Tuning an antibody Fv against a bacterial tautomerase

The target is a bacterial protein of the 4-oxalocrotonate tautomerase family: MPLIQIKGISGVLNSEKKKELIEKVTDAVVSVEGEGLRPVTWVLLEEIPFGNWAVGGKPVTKDCVNKMIADPAAACSS

The starting Fv, numbered sequentially along each chain: VH: QVQLQQSGAELMKPGASVKISCKSTGYTFTDYYMEWIKQRPGHGLEWIGEIKIKRGRTNYNEKFKGKATFTADTSSNTAYMQLSSLTFEDSAVYYCARMVRGPTLDGMDYWGQGTSVTVSS VL: DIVMTQSPSSLSASLGGRVTITCKASQDIFIYLGWYQHRPGKGPRLLIHYTSNLAPGIPSRFSGGGSGRDYSFNISNLEPEDIATYYCLQNDEGGTFGGGTKLEIK

Here is the predicted structure of the unmutated complex.
């Protein structure tokens, strides 16, 4: 029975994108393990508030996340 | 050519039910959401809700729970909205619209022509 | 429920001019804001999504911006076809249209 845990920053994904993420992760797992395991594939999405998610001791901000979405090469915090 | 073709105008009596269709062509129907929008005469647009076609999952504006019901028939590429217990306040133009919820596009990019529903006694 | 307060409700401007429309959300909606055009006799049309991204085929004289709760939409070089009602839409939780802005060109 696979268990997938996803930790993300609260507010980055809207409500439908969170549902989409759970569905697509489940699809990816069962595509490798077999559809028979879908009912026993667990996905837990846990959201961490902005300010409580940090890299190198520096909290990640909404502005930084927005810049990274627009430009994947963009650096955050520093 | 993406096209959404809605069913024709409806003249209804209070208390009746009506079912509006939205037939899709030119794209993979099951890859998208279908949105439903209401516009009363002299009023702005109002979001009724949506259905994720592939899974049949619905999300309704709280104001329309119990009023609107969404279904889809993937064999005919047609989405439906049923309005129950019609009142004069249900007189409006109703639109269907295809919703894209992707990383690079997030919006209602193609719309039906609208279906007029008139409720009168 | 997220309430969208759109201003102004109507405005009038000259051909070739510039207009600004604003929407204020009742809570932070991050980037989940779109702008739609509804011309008389036509169906609505997506102009802007993800706050500032032009939809395919939309000319660059349309633009959008903002963050958090405060969003703006601009049309420059106004043309006769821009006579329409414009709406913002939040899609962070469900959907909520703003009240609309009716644009006239004098």
């Amino acid at each position: 029975m696979p268990l997938i845990q996803i930790k993300g920053i609260s507010g980055v994904l809207n409500s439908e994108k969170k549902k989409e993420l759970i569905e697509k992760v489940t699809d990816a797992v069962v595509s490798v393990e077999g559809e028979g395991l879908r009912p026993v594939t667990w996905v837990l999405l846990e959201e961490i508030p902005f300010g409580n998610w940090a890299v190198g001791g520096k909290p990640v901000t909404k502005d930084c996340v927005n810049k990274m979405i627009a430009d994947p090469a963009a650096a955050c915090s520093s | 050519q993406v096209q959404l073709q809605q069913s024709g105008a409806e003249l209804m009596k209070p208390g009746a039910s009506v079912k509006i269709s939205c037939k899709s062509t030119g794209y993979t129907f099951t890859d998208y959401y279908m949105e439903w929008i209401k516009q009363r005469p002299g009023h702005g647009l109002e979001w009724i809700g949506e259905i994720k076609i592939k899974r049949g999952r619905t999300n309704y504006n709280e104001k329309f729970k119990g009023k609107a019901t969404f279904t889809a028939d993937t064999s005919s590429n047609t989405a439906y909205m049923q309005l129950s217990s019609l009142t004069f306040e249900d007189s409006a133009v109703y639109y269907c619209a295809r919703m894209v919820r992707g990383p690079t596009l997030d919006g209602m990019d193609y719309w039906g022509q609208g279906t007029s529903v008139t409720v009168s006694s | 429920d997220i309430v969208m307060t759109q201003s102004p409700s109507s405005l009038s401007a000259s051909l070739g001019g510039r207009v600004t429309i604003t929407c204020k959300a009742s809570q932070d909606i991050f980037i989940y804001l779109g702008w739609y055009q509804h011309r008389p006799g036509k169906g609505p049309r997506l102009l802007i999504h993800y706050t500032s991204n032009l939809a395919p085929g939309i000319p660059s004289r349309f633009s959008g911006g903002g963050s958090g709760r405060d969003y703006s939409f601009n049309i420059s070089n106004l043309e006769p076809e821009d006579i329409a009602t414009y709406y913002c839409l939040q899609n962070d939780e469900g959907g909520t249209f703003g009240g609309g802005t009716k644009l006239e060109i004098k």

All structures and outcomes here are model predictions, untested by experiment.

The first step pairs heavy-chain K52D and P103Q, and the variant shows reduced predicted binding. K52 forms salt bridges with the target's E20 and E23, while aspartate makes no lasting contact, and heavy-chain Y33 loses E20 as well. Q103, like the proline, only grazes the target. The likely problem is a negative charge facing an acidic helix.

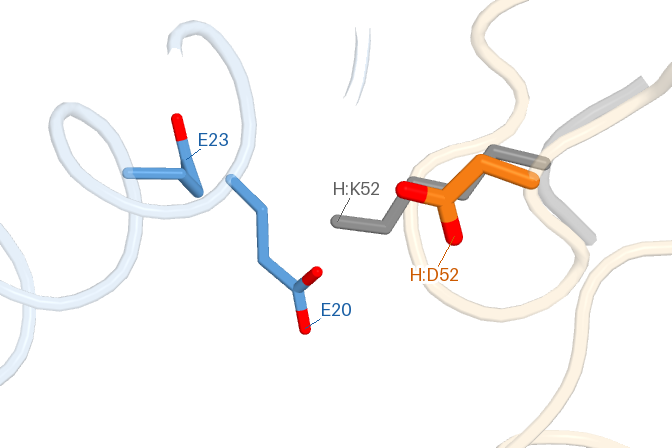
Heavy-chain K52D beside the target's E20 and E23, with the old side chain gray, the new one orange and target residues blue. Dashes in these pictures mark polar contacts in a single prediction; the discussion ignores those that don't recur across predictions.

With heavy-chain G102F and light-chain F30L, binding probably deteriorates. Position 102 keeps its backbone hydrogen bond to the target's K17. F30, however, lies against the target's V12, V65, N66 and I69, and leucine reaches only G11. That lost packing may matter, though the added bulk at 102 could also contribute.

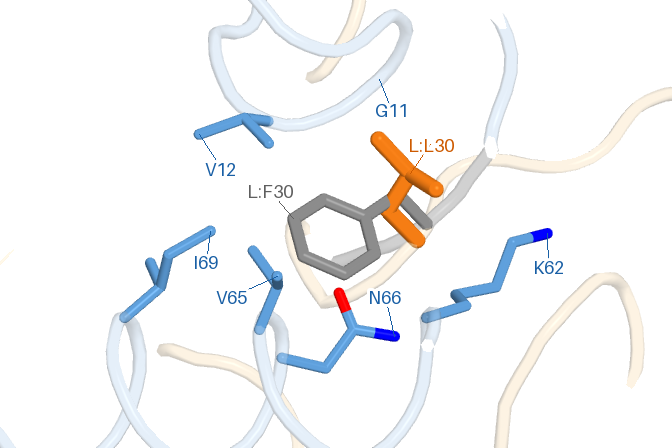
Light-chain F30L with the target's G11, V12, V65, N66 and I69.

Heavy-chain R57Y with light-chain F30W yields a binder predicted to grip far less firmly. The complex cannot be placed reliably, so there are no new contacts to read. Tyrosine gives up the charge that pairs R57 with the target's E16 and E23, and tryptophan may be too large for the site F30 occupies. Either could be responsible.

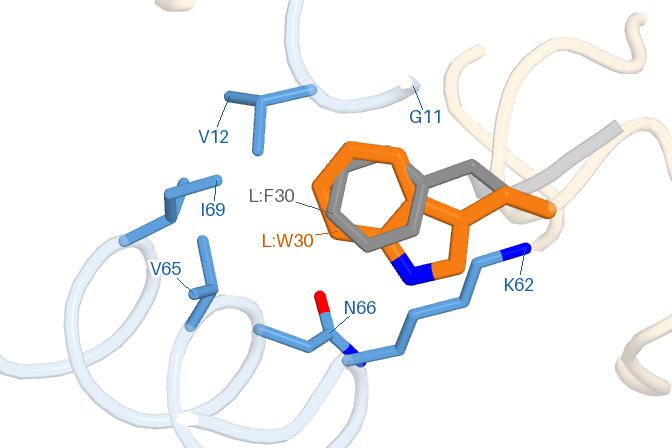
Light-chain F30W with the target's G11, V12, V65, N66 and I69.

When it comes to heavy-chain R101H and light-chain Y50W, predicted binding stays about where it was. H101 still rests on the target's E16 and adds a backbone hydrogen bond to K17. W50 gives up tyrosine's hydrogen bond and packing with K17 and leans on the target's I69 instead. Gains and losses may cancel, and the starting design remains the current lead.

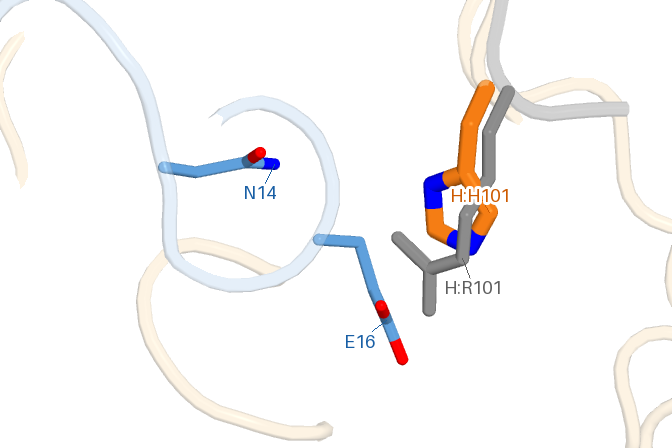
Heavy-chain R101H near the target's N14 and E16.

For heavy-chain R101Y with light-chain N91D, affinity is estimated to be higher than the current lead's. Y101 keeps the packing on the target's E16, and D91 adds a side-chain hydrogen bond to the target's N14 alongside the existing backbone one. Heavy-chain D106 now engages N14 and K17, and heavy-chain R57 reaches E20. Removing a positive charge and adding a negative one plausibly suits the surroundings of the target's K17. Both mutations carry forward.

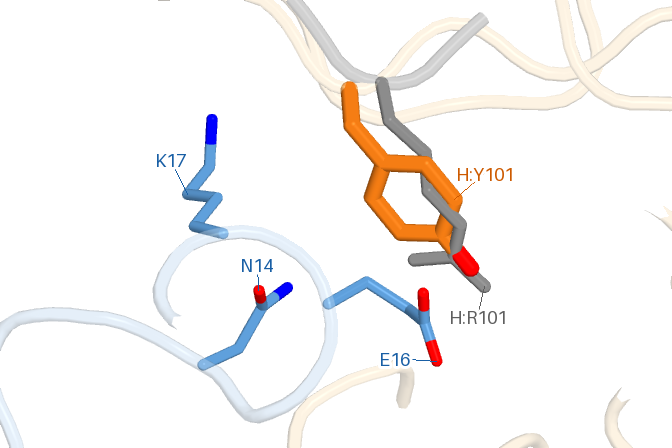
Heavy-chain R101Y with the target's N14, E16 and K17.

After light-chain F30Y and D92Y, modelled binding is better than that of the current lead. Y92 retains the backbone hydrogen bond to the target's S15 and lays its ring against N14, packing that aspartate does not provide. Y30 leaves the patch around the target's V65 and I69 for G11, so that patch is evidently not essential at this position. The new cover over N14 may explain the gain, and this pair becomes the current lead.

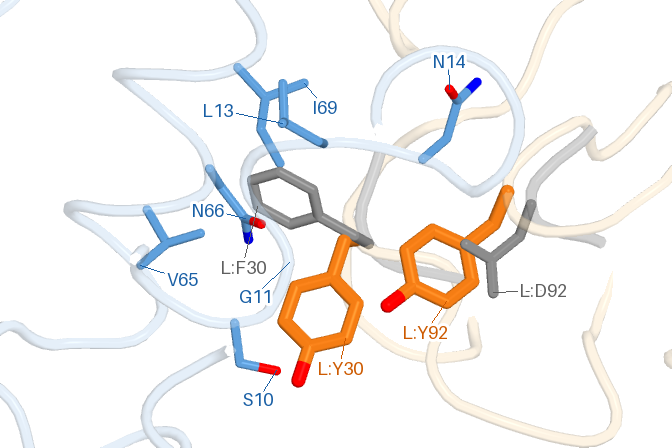
Light-chain F30Y and D92Y with the target's G11, N14, V65 and I69.

The variant with heavy-chain Y33F and light-chain Y32R shows sharply reduced predicted binding. F33 still sits against the target's E16 and E20 but has no hydroxyl to hydrogen bond with them. R32 loses tyrosine's hydrogen bonds to the backbone of the target's V12 and N14, and brings a positive charge close to K17. Nearby light-chain I31 and Y50 lose contacts too. Both mutations remove polar anchors, so both are suspects.

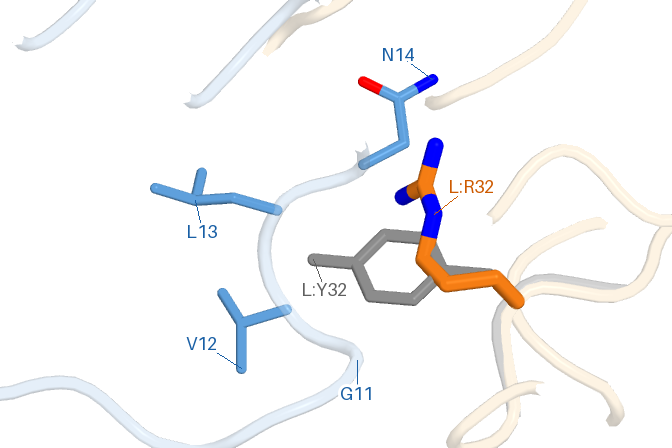
Light-chain Y32R with the target's G11, V12, L13 and N14, the old binder laid onto the new pose.

With heavy-chain Y101I and D106Q, binding probably weakens. Isoleucine touches the target's E16 and K17 just as tyrosine does, but neutral Q106 only brushes N14 and K17, where aspartate forms a salt bridge with the lysine. Losing that charge pair is the more apparent explanation.

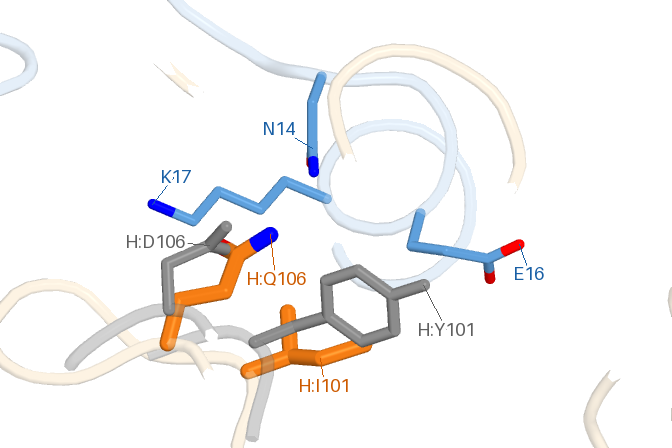
Heavy-chain Y101I and D106Q with the target's N14, E16 and K17.

Heavy-chain M99Q with light-chain Y30F yields a binder expected to grip about as firmly as the current lead. Neither residue at 99 holds a steady contact. The restored F30 stays by the target's G11 and also meets F50 and K62. The hydroxyl at 30 seems dispensable, hinting that Y92 matters more in the earlier gain. The current lead stays.

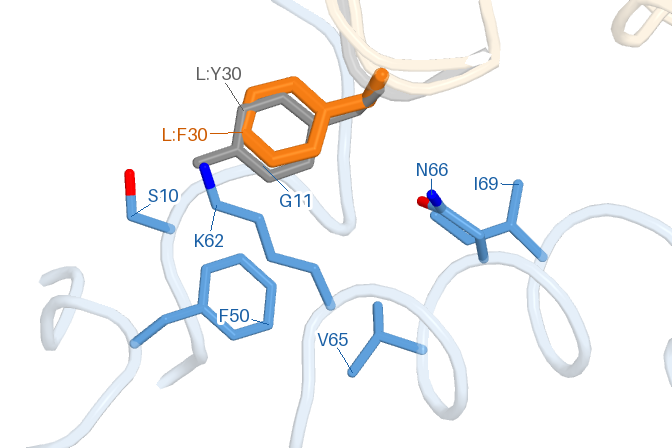
Light-chain Y30F with the target's G11, F50 and K62.

For light-chain Y32H and Y50V, predicted binding holds roughly steady. Histidine still hydrogen bonds to the target's backbone, now at G11 and V12, and stays against N14. Valine loses the hydrogen bond to the target's K17 but keeps the packing on I69 and A70. Unlike arginine, a polar ring appears able to stand in at 32, though neither mutation is kept.

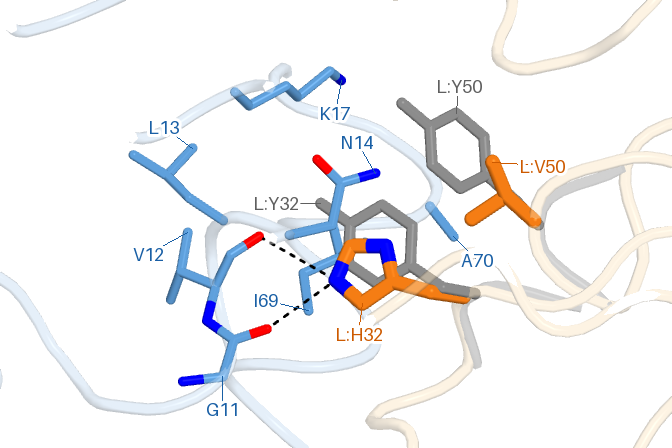
Light-chain Y32H and Y50V with the target's G11, V12, N14, K17, I69 and A70.

With light-chain D28Y and Y30H, affinity is estimated to be close to the current lead's. Y28 gives up the salt bridge to the target's K62 and scarcely reaches it, while H30 lies against G11 and F50. Either the salt bridge is worth little or the added packing makes up for it. The current lead is unchanged.

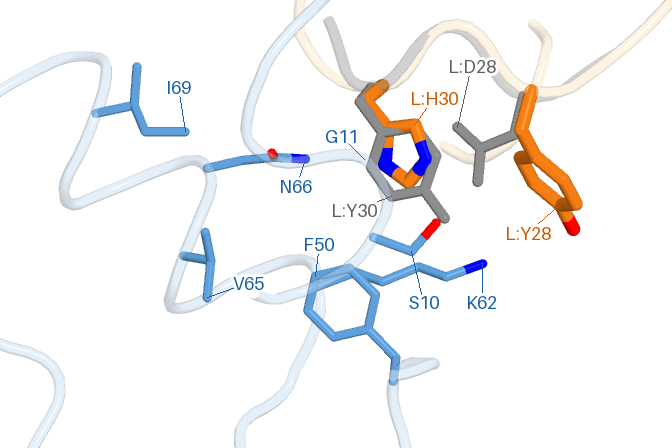
Light-chain D28Y and Y30H with the target's G11, F50 and K62.

After heavy-chain G102T and light-chain Y92F, computed binding is on par with the current lead, which stays. T102 preserves the backbone hydrogen bond to the target's K17. F92 keeps the bond to S15 and the packing on N14, and also touches G11. This suggests that the ring at 92 counts for more than its hydroxyl.

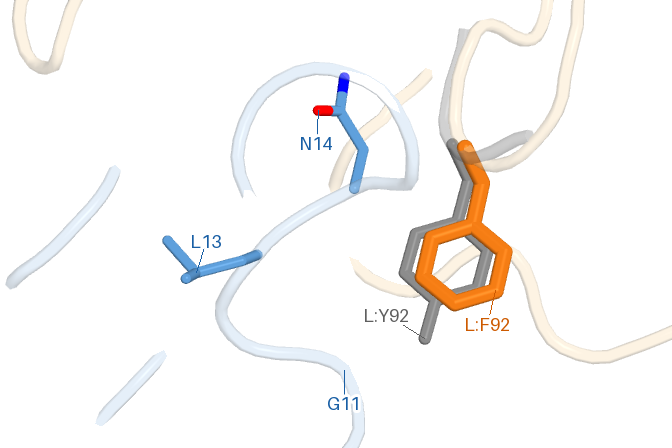
Light-chain Y92F with the target's G11, L13 and N14.

The variant with heavy-chain K52Y and R57K shows greatly reduced predicted binding, and no dependable pose emerges. In the current lead, K52 and R57 together pair with the target's E16, E20 and E23. Tyrosine removes a charge, and lysine lacks the broad guanidinium group that lets arginine span several carboxylates. The combination probably breaks up this network.

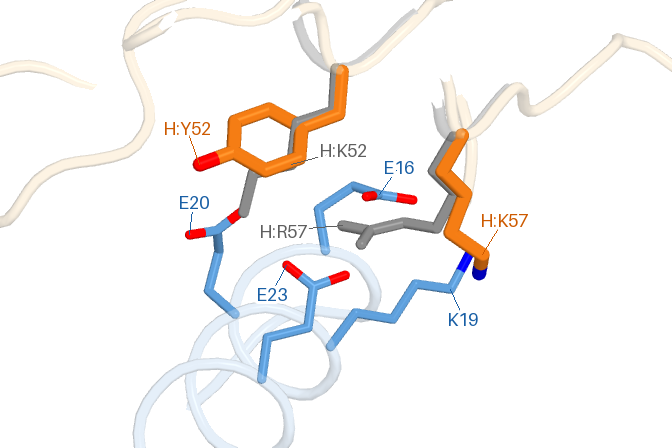
Heavy-chain K52Y and R57K with the target's E16, K19, E20 and E23, the variant laid onto the earlier design's pose.

With heavy-chain K52R and light-chain Y30I, binding probably remains much the same. R52 keeps a salt bridge to the target's E23, though it lets go of E20 and comes near K24. I30 packs against the target's G11 and F50. Set beside aspartate and tyrosine, arginine suggests that position 52 needs a positive charge, while 30 can do without a ring here. Neither mutation is adopted.

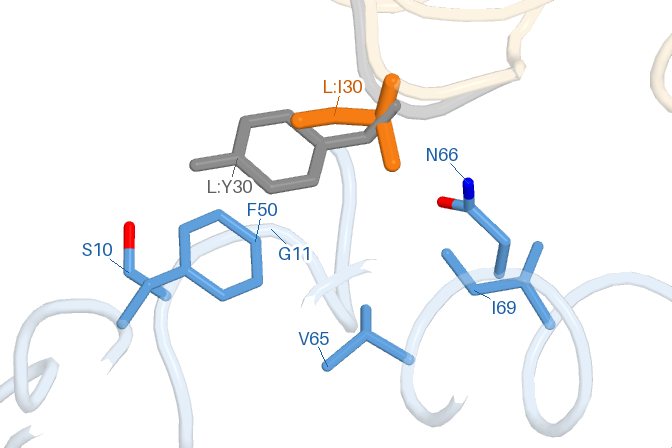
Light-chain Y30I with the target's S10, G11 and F50.

Light-chain Y30H with Y92S yields a binder predicted to grip less firmly. H30 makes the same contacts as when paired with D28Y, a variant that held level, so suspicion falls on the serine. S92 keeps the backbone hydrogen bond to the target's S15 but no longer covers N14.

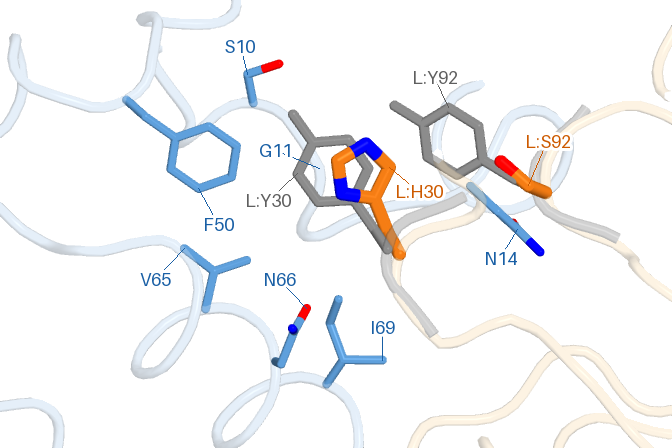
Light-chain Y30H and Y92S with the target's G11, N14 and F50.

When it comes to heavy-chain R55P and light-chain Y92N, predicted binding gets worse. Proline drops arginine's salt bridges to the target's E23 and D27 and may also reshape the loop. N92, like serine, holds S15 through its backbone but leaves N14 uncovered. Either loss could account for the decline.

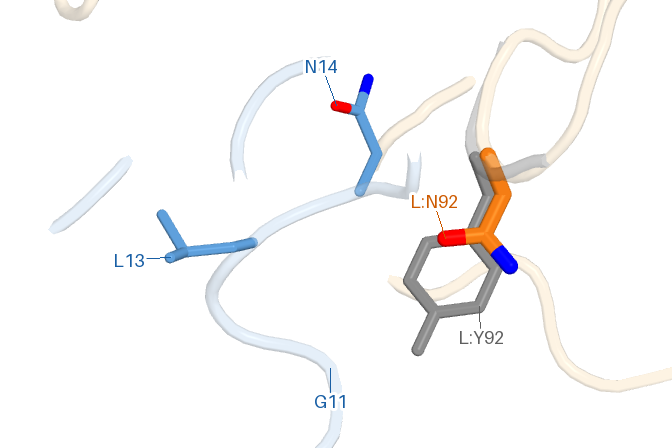
Light-chain Y92N with the target's G11, L13 and N14.

For light-chain D28E with N53V, affinity is estimated to be higher than the current lead's. The longer E28 preserves the salt bridge to the target's K62. V53 trades a hydrogen bond to the backbone of the target's A70 for packing against that residue, a natural match of small nonpolar side chains. Heavy-chain Y101 also gains contact with the target's N14. These modest shifts do not reveal which mutation helps, and both are kept.

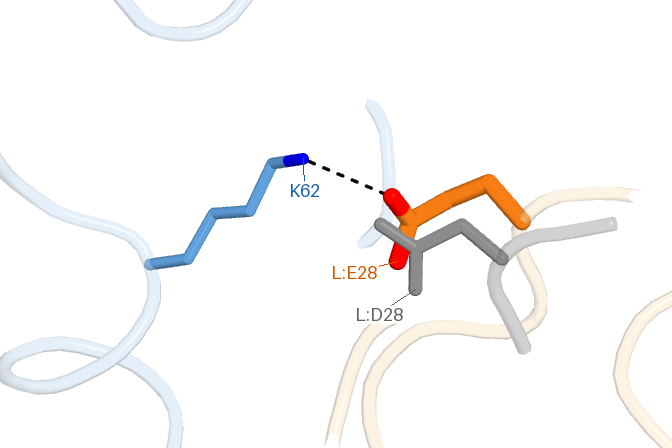
Light-chain D28E with the target's K62.

That variant is the best design overall, with a confidently modelled interface and far better predicted binding than the start. It carries heavy-chain R101Y and light-chain D28E, F30Y, N53V, N91D and D92Y.

Its sequence is: VH: QVQLQQSGAELMKPGASVKISCKSTGYTFTDYYMEWIKQRPGHGLEWIGEIKIKRGRTNYNEKFKGKATFTADTSSNTAYMQLSSLTFEDSAVYYCARMVYGPTLDGMDYWGQGTSVTVSS VL: DIVMTQSPSSLSASLGGRVTITCKASQEIYIYLGWYQHRPGKGPRLLIHYTSVLAPGIPSRFSGGGSGRDYSFNISNLEPEDIATYYCLQDYEGGTFGGGTKLEIK

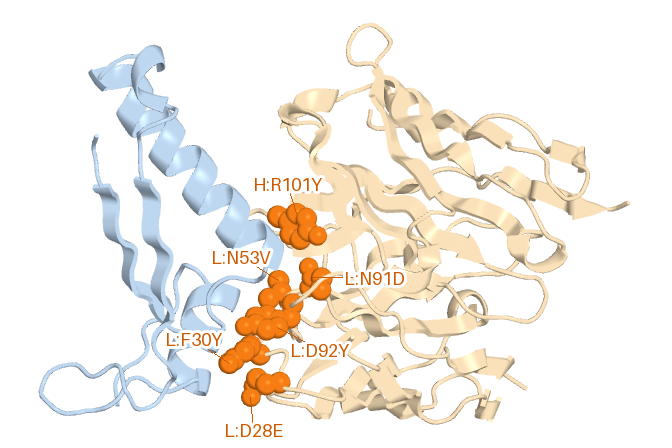
The final complex, with the target pale blue, the binder pale orange and side chains that differ from the start as orange spheres.

Since every mutation is tested in a pair, the lessons are inferences. The predictions favor positive charge against the target's acidic stretch of E16, E20, E23 and D27: lysine or arginine at heavy-chain 52, arginine at 55 and 57, and the hydrogen-bonding tyrosine at 33 alongside. Around the target's N14 and K17 they favor aspartate at heavy-chain 106 and light-chain 91, with tyrosine at heavy-chain 101.

Along the target's loop from G11 to N14, the predictions favor rings: tyrosine or phenylalanine at light-chain 92, and tyrosine or histidine at light-chain 32 to bond with the backbone. Light-chain 30 is more forgiving once Y92 is present, accepting tyrosine, phenylalanine, histidine or isoleucine. At the edge, light-chain E28 suits the target's K62 and light-chain V53 suits A70. The changes to avoid are those that strip positive charge from heavy-chain 52, 55 or 57, neutralize heavy-chain D106, put arginine at light-chain 32, or leave a small polar residue at light-chain 92.